The target's only tryptophan sat on a strand lined with hydrophobic side chains, next to a helix carrying an exposed aspartate. This surface, on a putative endonuclease from Bacteroidota, was the site for a 115-residue nanobody. All structures and binding effects here were computed from modelled interfaces, and none was measured.

Target sequence: MYFVYIIFSTSHHRYYIGQTQDFDDRIIRHNSGYEKSTFPYRPWVLKCLITKTSRSEAMLLEKKLKNLNKQRLEMFIEKYGGRDEA

Starting nanobody: EVQLVESGGGLVQTGDSLRLSCAASGSTSPFFIMAWFRQAPGKQRELVARVTSGGETNYADFAKVRFTISRDTAKQTVYLQMSSLRPEDTAVYYCAVLEGLEYYWGQGTQVTVSS

Structure prediction before any mutation:
């Protein structure tokens, strides 16, 4: 399984898109400072988690999401992200 | 502050079924991920299954056929239906929720499967 995820910095209002085979290990790395690009902008919240069965599909989705501007990324999250109740 | 209350563990025989439950509190919005992990003696804690607030599920290979995760988002409760239990399923089962990018853990419930 391959995971494509989107996280949001609540303090700096920015997104980060990542891809991993081990989501649980990866979120620890974001929190602990092993990921230089995301550590300064903590705290982060998860906005989208998508599972792909192939690496190539996961890589294509990650590349597509990274090329979206903020507005289009937010539209994607609204359509494909986790759903809030009420 | 996130709090988790687990129930449903116990001693069962090979081939039995069990249903674990975990009620979570301490957030005004649904947790994005609710999950079950397990830890057998002498082993690392490992994912059993997770489910998102949108209903997407993810299972470890050993759980794909025999276990079913589900959630009641309104009650912030996650369940694990375990079927065809084997002695190798003997472990402490931990409920977990993701808040922000941090897992919060329950105390664990022991599941013991005898021959």

Numbering is sequential along each chain, without antibody conventions. Mutated residues always belong to the nanobody, and the residues they touch to the target.

## Variant 1: positions 32 and 102

Glycine went in place of Phe32, which lay in CDR1 against the target's Leu46–Leu49 strand and Gly82, and lysine in place of Glu102, which grazed Asn31 from CDR3. According to the prediction, the nanobody became far worse at holding the target. No reliable pose emerged. Losing the ring's broad hydrophobic contact seemed the likelier cause.

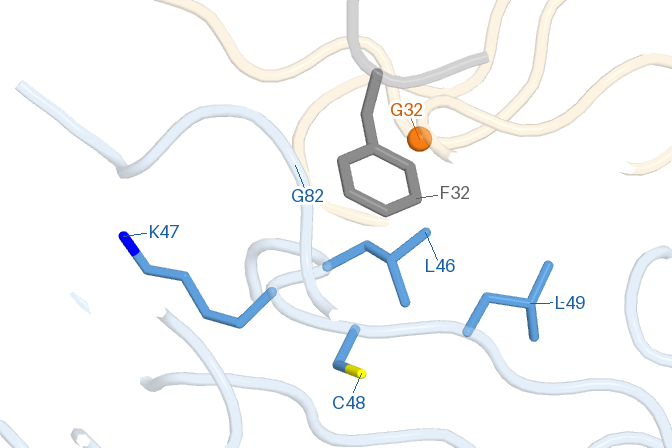
Glycine in place of Phe32 by the target's Leu46–Leu49, with the old side chain gray, the new residue orange and the target blue. Each close-up shows one of several predicted models, with close polar atoms joined by dashes; the description keeps to bonds found in a majority of the models.

## Variant 2: positions 32, 56 and 101

Valine replaced Phe32, lysine replaced CDR2's Glu56, and aspartate replaced CDR3's Leu101. Glu56 had hydrogen-bonded to the target's Thr51, while Leu101 had nestled among Ile7, Ile27 and Trp44. Predicted affinity dropped steeply, and the placement became uncertain. A carboxylate in that greasy pocket would be costly to desolvate, though all three mutations may have contributed.

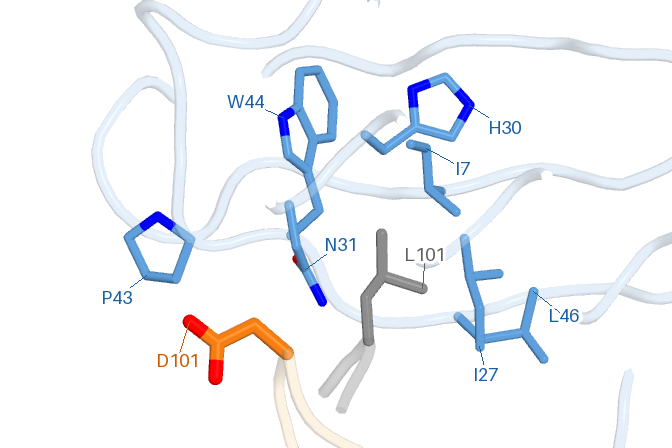
Aspartate in place of Leu101, overlaid on the earlier pose near Ile7, Ile27 and Trp44.

## Variant 3: positions 53, 54 and 103

Here glycine stood in place of Ser53, tyrosine of Gly54 and lysine of Tyr103. The serine had bonded to the target's Arg83 backbone, Gly54 had skimmed the same loop, and Tyr103 had rested on Ile27 and Asp24, hydrogen-bonding to the latter. Binding probably deteriorated sharply. The model found no trustworthy arrangement; lysine might complement the aspartate, but could hardly reproduce the ring's packing.

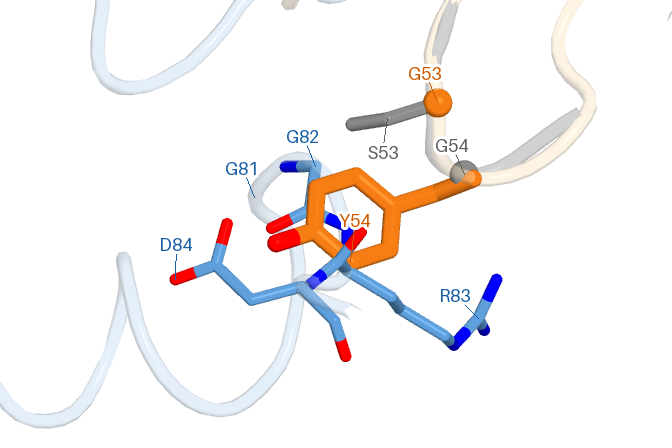
Glycine in place of Ser53 and tyrosine in place of Gly54, overlaid on the earlier pose beside Gly81–Asp84.

## Variant 4: positions 50, 53 and 101

Glycine replaced Arg50, the CDR2 salt-bridge partner of the target's Asp24. Aspartate replaced Ser53 by the loop, and phenylalanine replaced Leu101 in the pocket. Against the current lead, still the starting design, this likely lost on binding. The pose was unresolved, so the missing bridge could not be separated from the added charge or bulk.

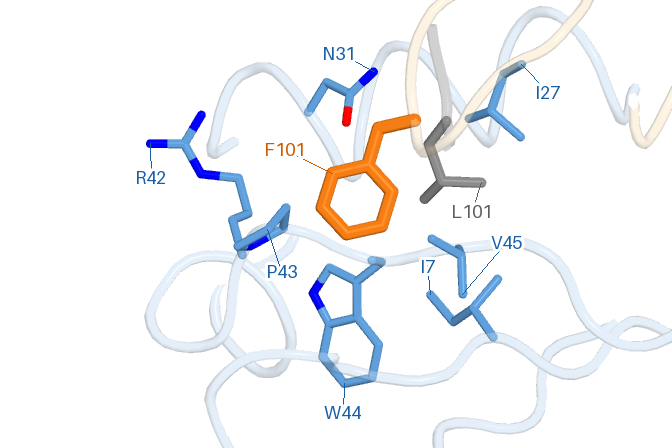
Phenylalanine in place of Leu101, overlaid on the earlier pose near Ile7, Ile27 and Trp44.

## Variant 5: positions 56 and 102

Serine went in place of Glu56, the partner of the target's Thr51, and glutamine in place of Glu102, on the fringe by Asn31. The prediction had the nanobody holding the target better, and this became the current lead. Ser56 lay against Arg83, the nanobody's Thr52 gained a hydrogen bond to the Gly82 backbone, and Gln102 stayed peripheral. The shorter side chain may have let CDR2 settle against the loop.

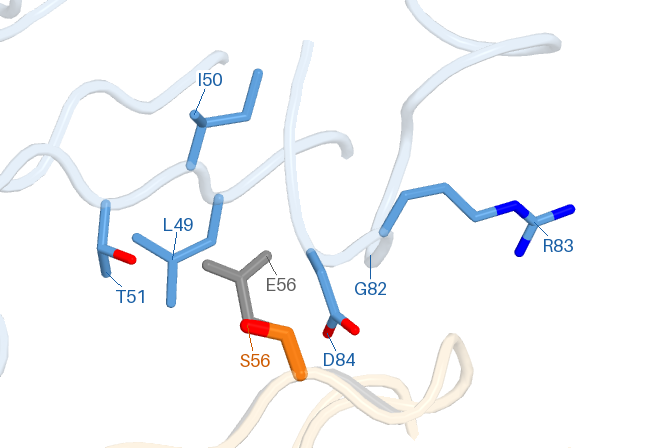
Serine in place of Glu56, with the target's Thr51, Gly82 and Arg83.

## Variant 6: positions 100 and 103

Arginine replaced Gly100, which brushed the target's Asn31, Trp44 and Val45, and valine replaced Tyr103 over Asp24. Computed affinity fell a long way, leaving no convincing complex. Valine could not make the tyrosine's hydrogen bond, and arginine may have crowded the strand.

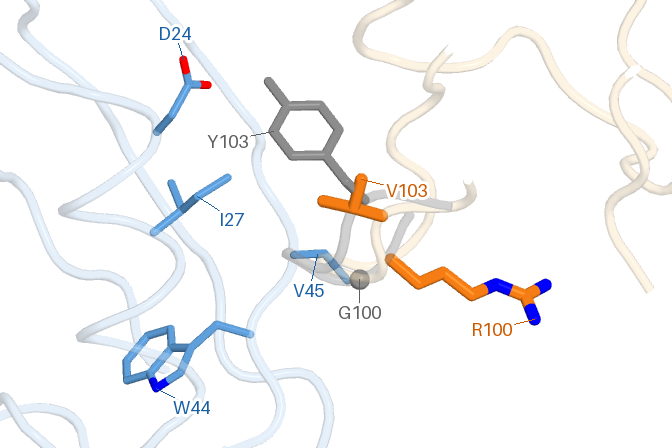
Valine in place of Tyr103 and arginine in place of Gly100, overlaid on the earlier pose near Asp24 and Trp44.

## Variant 7: positions 56 and 98

Lysine took the place of Ser56, beside the target's Arg83, and glutamine that of CDR3's Leu98, which touched Ile27 and Leu46. Binding probably became much weaker. The docking was doubtful, but both mutations looked awkward: one brought like charges together, and the other put an amide on a hydrophobic patch.

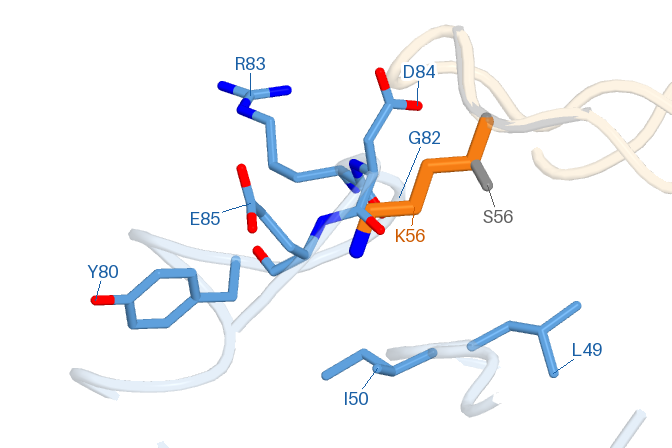
Lysine in place of Ser56, overlaid on the earlier pose near Gly82, Arg83 and Asp84.

## Variant 8: positions 54 and 103

Asparagine replaced Gly54, whose backbone now bonded to the target's Gly82, and leucine replaced Tyr103 at Asp24. The current lead likely beat this variant by a wide margin. No dependable pose was found. Leucine offered the carboxylate no hydrogen-bond donor, although the asparagine could have shared the blame.

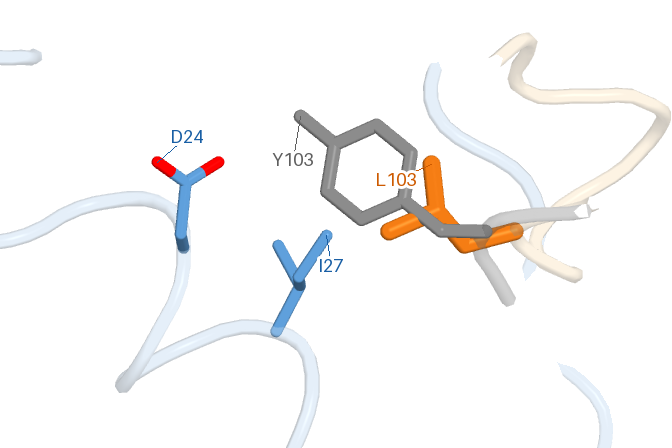
Leucine in place of Tyr103, overlaid on the earlier pose beside Asp24 and Ile27.

## Variant 9: positions 98 and 101

Tryptophan went in place of Leu98 and glycine in place of Leu101, two leucines that together covered the target's Ile7, Ile27, Trp44 and Leu46. The predicted hold was far poorer, with no settled orientation. Glycine would have emptied the pocket, and an indole three residues away presumably could not refill it.

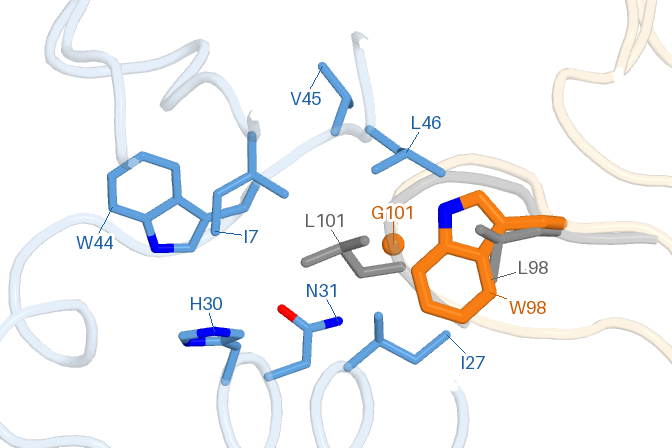
Glycine in place of Leu101 and tryptophan in place of Leu98, overlaid on the earlier pose near Ile27, Trp44 and Leu46.

## Variant 10: positions 32, 50 and 52

Methionine replaced Phe32 on the target's strand, glycine replaced Arg50 opposite Asp24, and leucine replaced Thr52 at the Gly82 backbone. Modelled affinity went down heavily. The complex could not be placed with confidence, perhaps because a ring, a charge and a hydroxyl had gone at once.

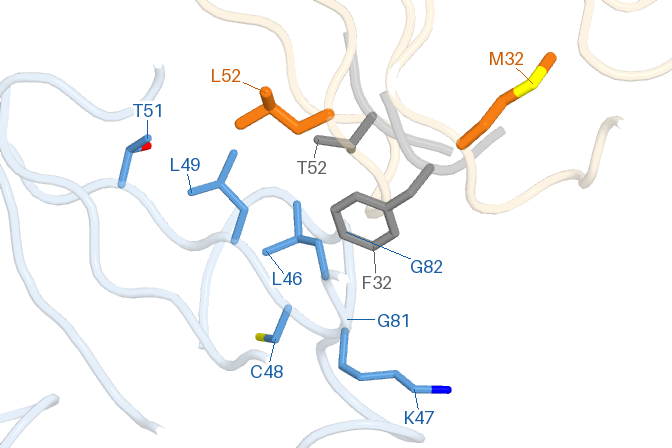
Methionine in place of Phe32 and leucine in place of Thr52, overlaid on the earlier pose by Leu46–Leu49 and Gly82.

## Variant 11: positions 33 and 50

Methionine stood in place of CDR1's Ile33, which touched the target's Phe23 and Leu46, and asparagine in place of the salt-bridging Arg50. Binding probably suffered badly, and the pose was indeterminate. Short, neutral asparagine seemed the greater departure, having neither the reach nor the charge to pair with Asp24.

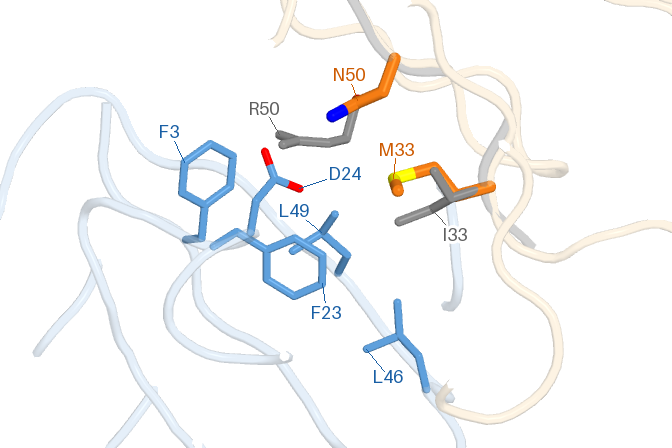
Asparagine in place of Arg50 and methionine in place of Ile33, overlaid on the earlier pose near Phe23, Asp24 and Leu46.

## Variant 12: positions 33 and 54

Leucine replaced Ile33, next to the target's Phe23 and Leu46, and glutamine replaced Gly54, backbone-bonded to Gly82. This pair likely won on binding and was carried forward. Gln54 leaned on Gly82, Leu33 kept only Leu46, and the nanobody's Leu98 picked up Phe23. Repacking of the hydrophobic patch may have helped, though neither mutation was tested alone.

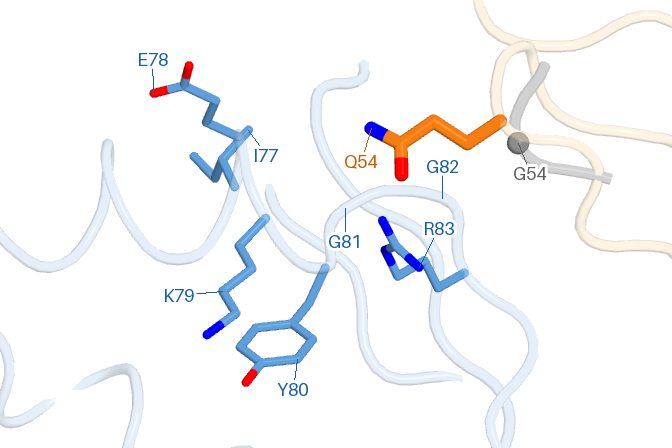
Glutamine in place of Gly54, beside the target's Tyr80–Arg83.

## Variant 13: positions 53, 58 and 98

Asparagine went in place of Ser53, by then without a steady partner, and glutamine in place of CDR2's Asn58, on the target's Phe3. Isoleucine replaced Leu98, which touched Phe23, Ile27 and Leu46. The nanobody was predicted to hold the target better, and all three were kept.

Gln58 stayed on Phe3 and Asn53 just reached Gly82. Ile98 and Tyr103 let go of Ile27, as Leu33 did of Leu46. However, the nanobody's Gly100 and Leu101 gained backbone hydrogen bonds to Leu46 and Trp44, and Leu101 reached His30. Beta-branched isoleucine may have helped align CDR3 with the strand.

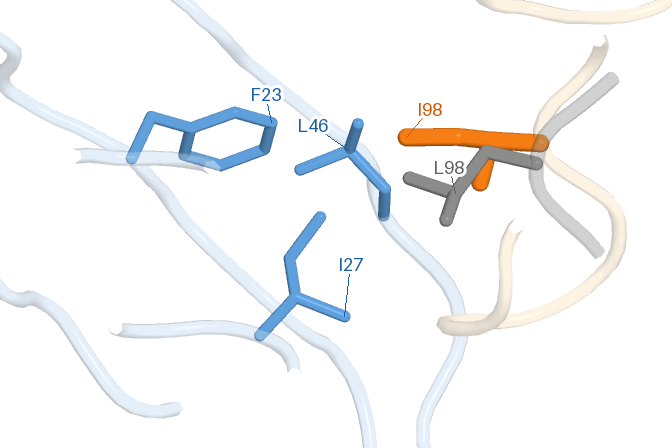
Isoleucine in place of Leu98, with the target's Phe23, Ile27 and Leu46.

## Variant 14: positions 32, 50 and 56

Isoleucine replaced Phe32 on the strand, tyrosine replaced Arg50 at Asp24, and glycine replaced Ser56, which now touched the target's Arg83 and hydrogen-bonded to Gly82 and Asp84. Expected affinity declined greatly, and no credible pose remained. All three regions had plausibly lost some grip.

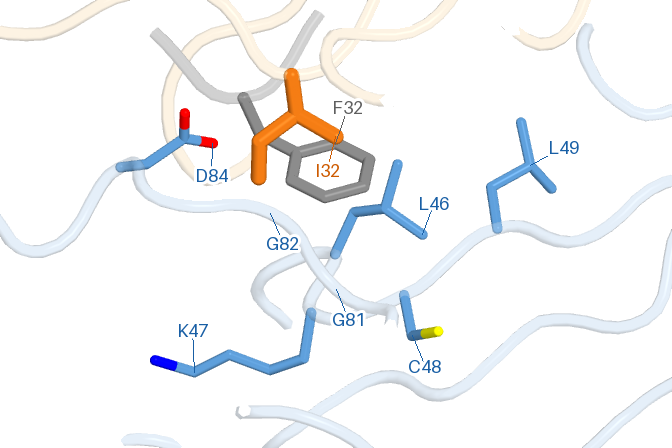
Isoleucine in place of Phe32, by the target's Leu46–Leu49 and Gly82.

## Variant 15: positions 32 and 50

Tryptophan took the place of Phe32, between the target's strand and Gly81–Gly82, and leucine that of Arg50, facing Asp24. Binding probably worsened greatly, with the geometry left unclear. Keeping an aromatic ring was not enough, whether because indole fitted poorly or because the salt bridge was gone.

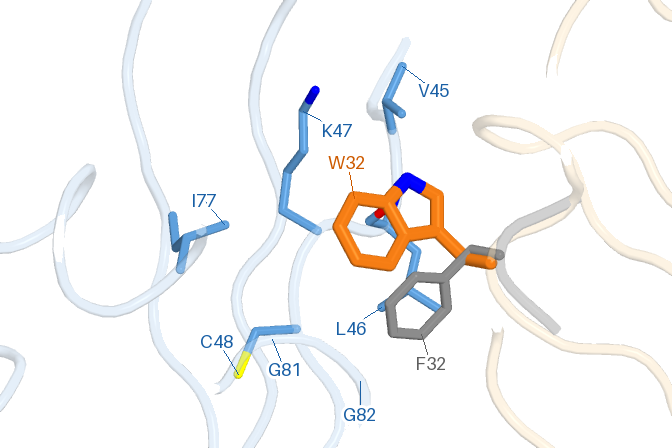
Tryptophan in place of Phe32, overlaid on the earlier pose near Leu46, Cys48 and Gly81.

## Variant 16: positions 54 and 58

Glycine returned in place of Gln54, which had bonded to the target's Gly82 and touched Arg83, and asparagine in place of Gln58, on Phe3. The variant likely tied with the current lead, which was retained. Gly54 only skimmed the loop, while Asn58 still met Phe3. Unless the effects cancelled, the two earlier gains owed little to these glutamines.

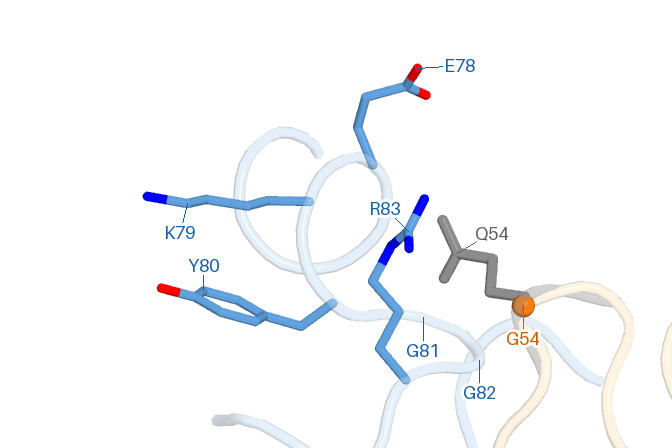
Glycine in place of Gln54, beside the target's Gly82 and Arg83.

## Variant 17: positions 33, 50 and 53

Phenylalanine replaced Leu33, lysine replaced Arg50 at Asp24, and leucine replaced Asn53. Leu33 had only grazed the target's Phe23 and Leu49, and Asn53 its Gly82. The calculation gave a far weaker hold and an unreliable pose. Positive charge alone did not preserve the interface, though the new hydrophobic side chains may also have interfered.

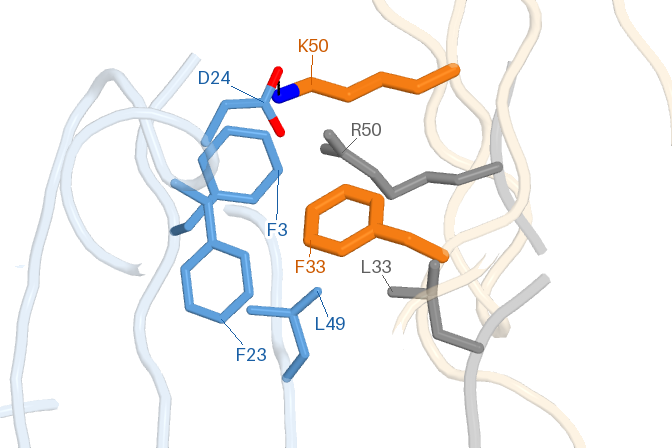
Lysine in place of Arg50 and phenylalanine in place of Leu33, near Phe23, Asp24 and Leu49.

## Variant 18: positions 32, 50 and 103

Isoleucine went in place of Phe32 on the strand, with serine in place of Arg50 and leucine in place of Tyr103, both polar partners of the target's Asp24. Predicted affinity plunged. No clear binding mode survived, as might be expected with that carboxylate left unpaired.

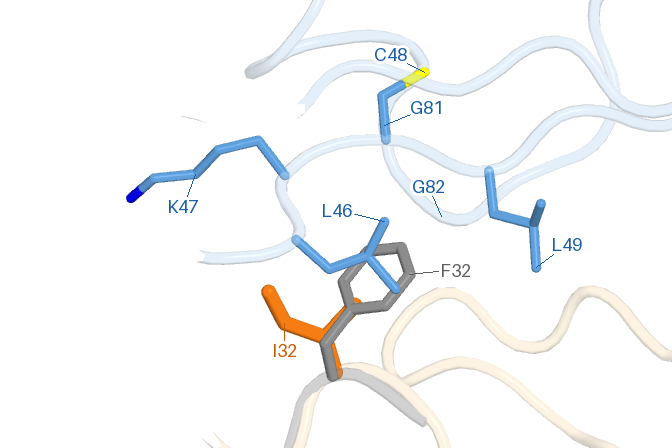
Isoleucine in place of Phe32, overlaid on the earlier pose by Leu46–Leu49.

## Variant 19: positions 50, 56 and 98

Lysine replaced Arg50 at Asp24, aspartate replaced Ser56 on the target's Gly82–Asp84 loop, and leucine replaced Ile98 on Phe23 and Leu46. Binding probably weakened a great deal. Lys50 kept the salt bridge and Leu98 regained Ile27, but the pose shifted: Asp56 turned to Thr51, and the nanobody's Thr52 and Gln54 lost their hydrogen bonds to Gly82. The carboxylate, like the original glutamate, may have drawn CDR2 away from the loop.

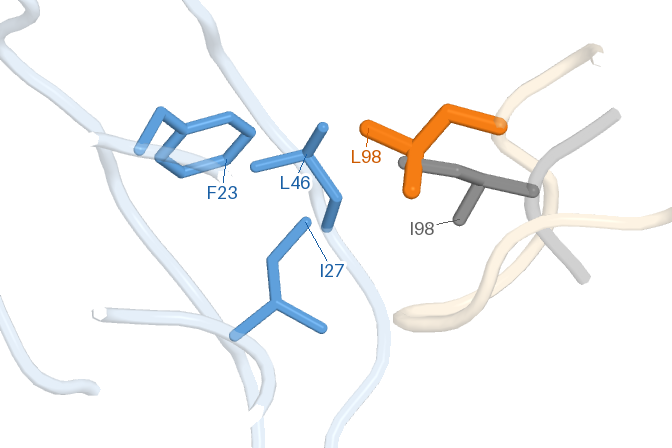
Leucine in place of Ile98, with the target's Phe23, Ile27 and Leu46.

## What the target wants

Variant 13 was the best design, predicted to bind far better than the start, with a moderately confident interface. It carried Leu33, Asn53, Gln54, Ser56, Gln58, Ile98 and Gln102.

Final nanobody: EVQLVESGGGLVQTGDSLRLSCAASGSTSPFFLMAWFRQAPGKQRELVARVTNQGSTQYADFAKVRFTISRDTAKQTVYLQMSSLRPEDTAVYYCAVIEGLQYYWGQGTQVTVSS

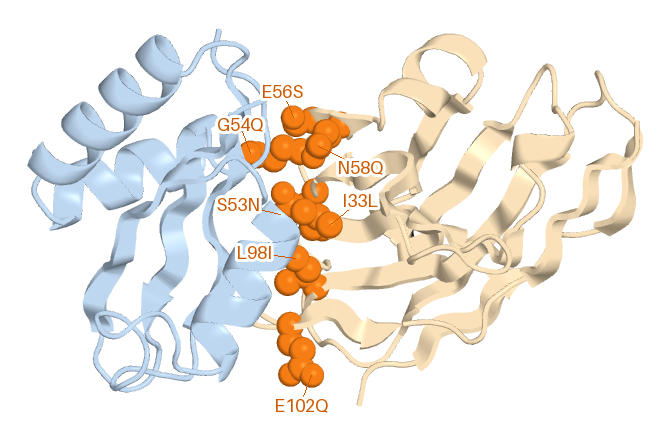
The final complex, with the target pale blue, the nanobody pale orange and the side chains changed from the start as orange spheres.

The predictions favored Phe32 across the target's Leu46–Leu49 strand, Leu101 in the pocket by Trp44, and Arg50 and Tyr103 paired with Asp24, against which the framework's Phe37 also rested. Every variant altering Phe32, Arg50, Leu101 or Tyr103 fared worse, although always with other mutations present.

Around those anchors, they favored a medium-sized aliphatic residue at 98, glycine at 100 beside the strand, and small hydroxyl side chains at 52 and 56 for the target's Gly82–Asp84 loop. Positions 54 and 58 appeared more forgiving. The things to avoid were charge at 56, polar groups on the hydrophobic patch, large changes of size at 98 or 101, and anything that stripped Asp24 of its partners.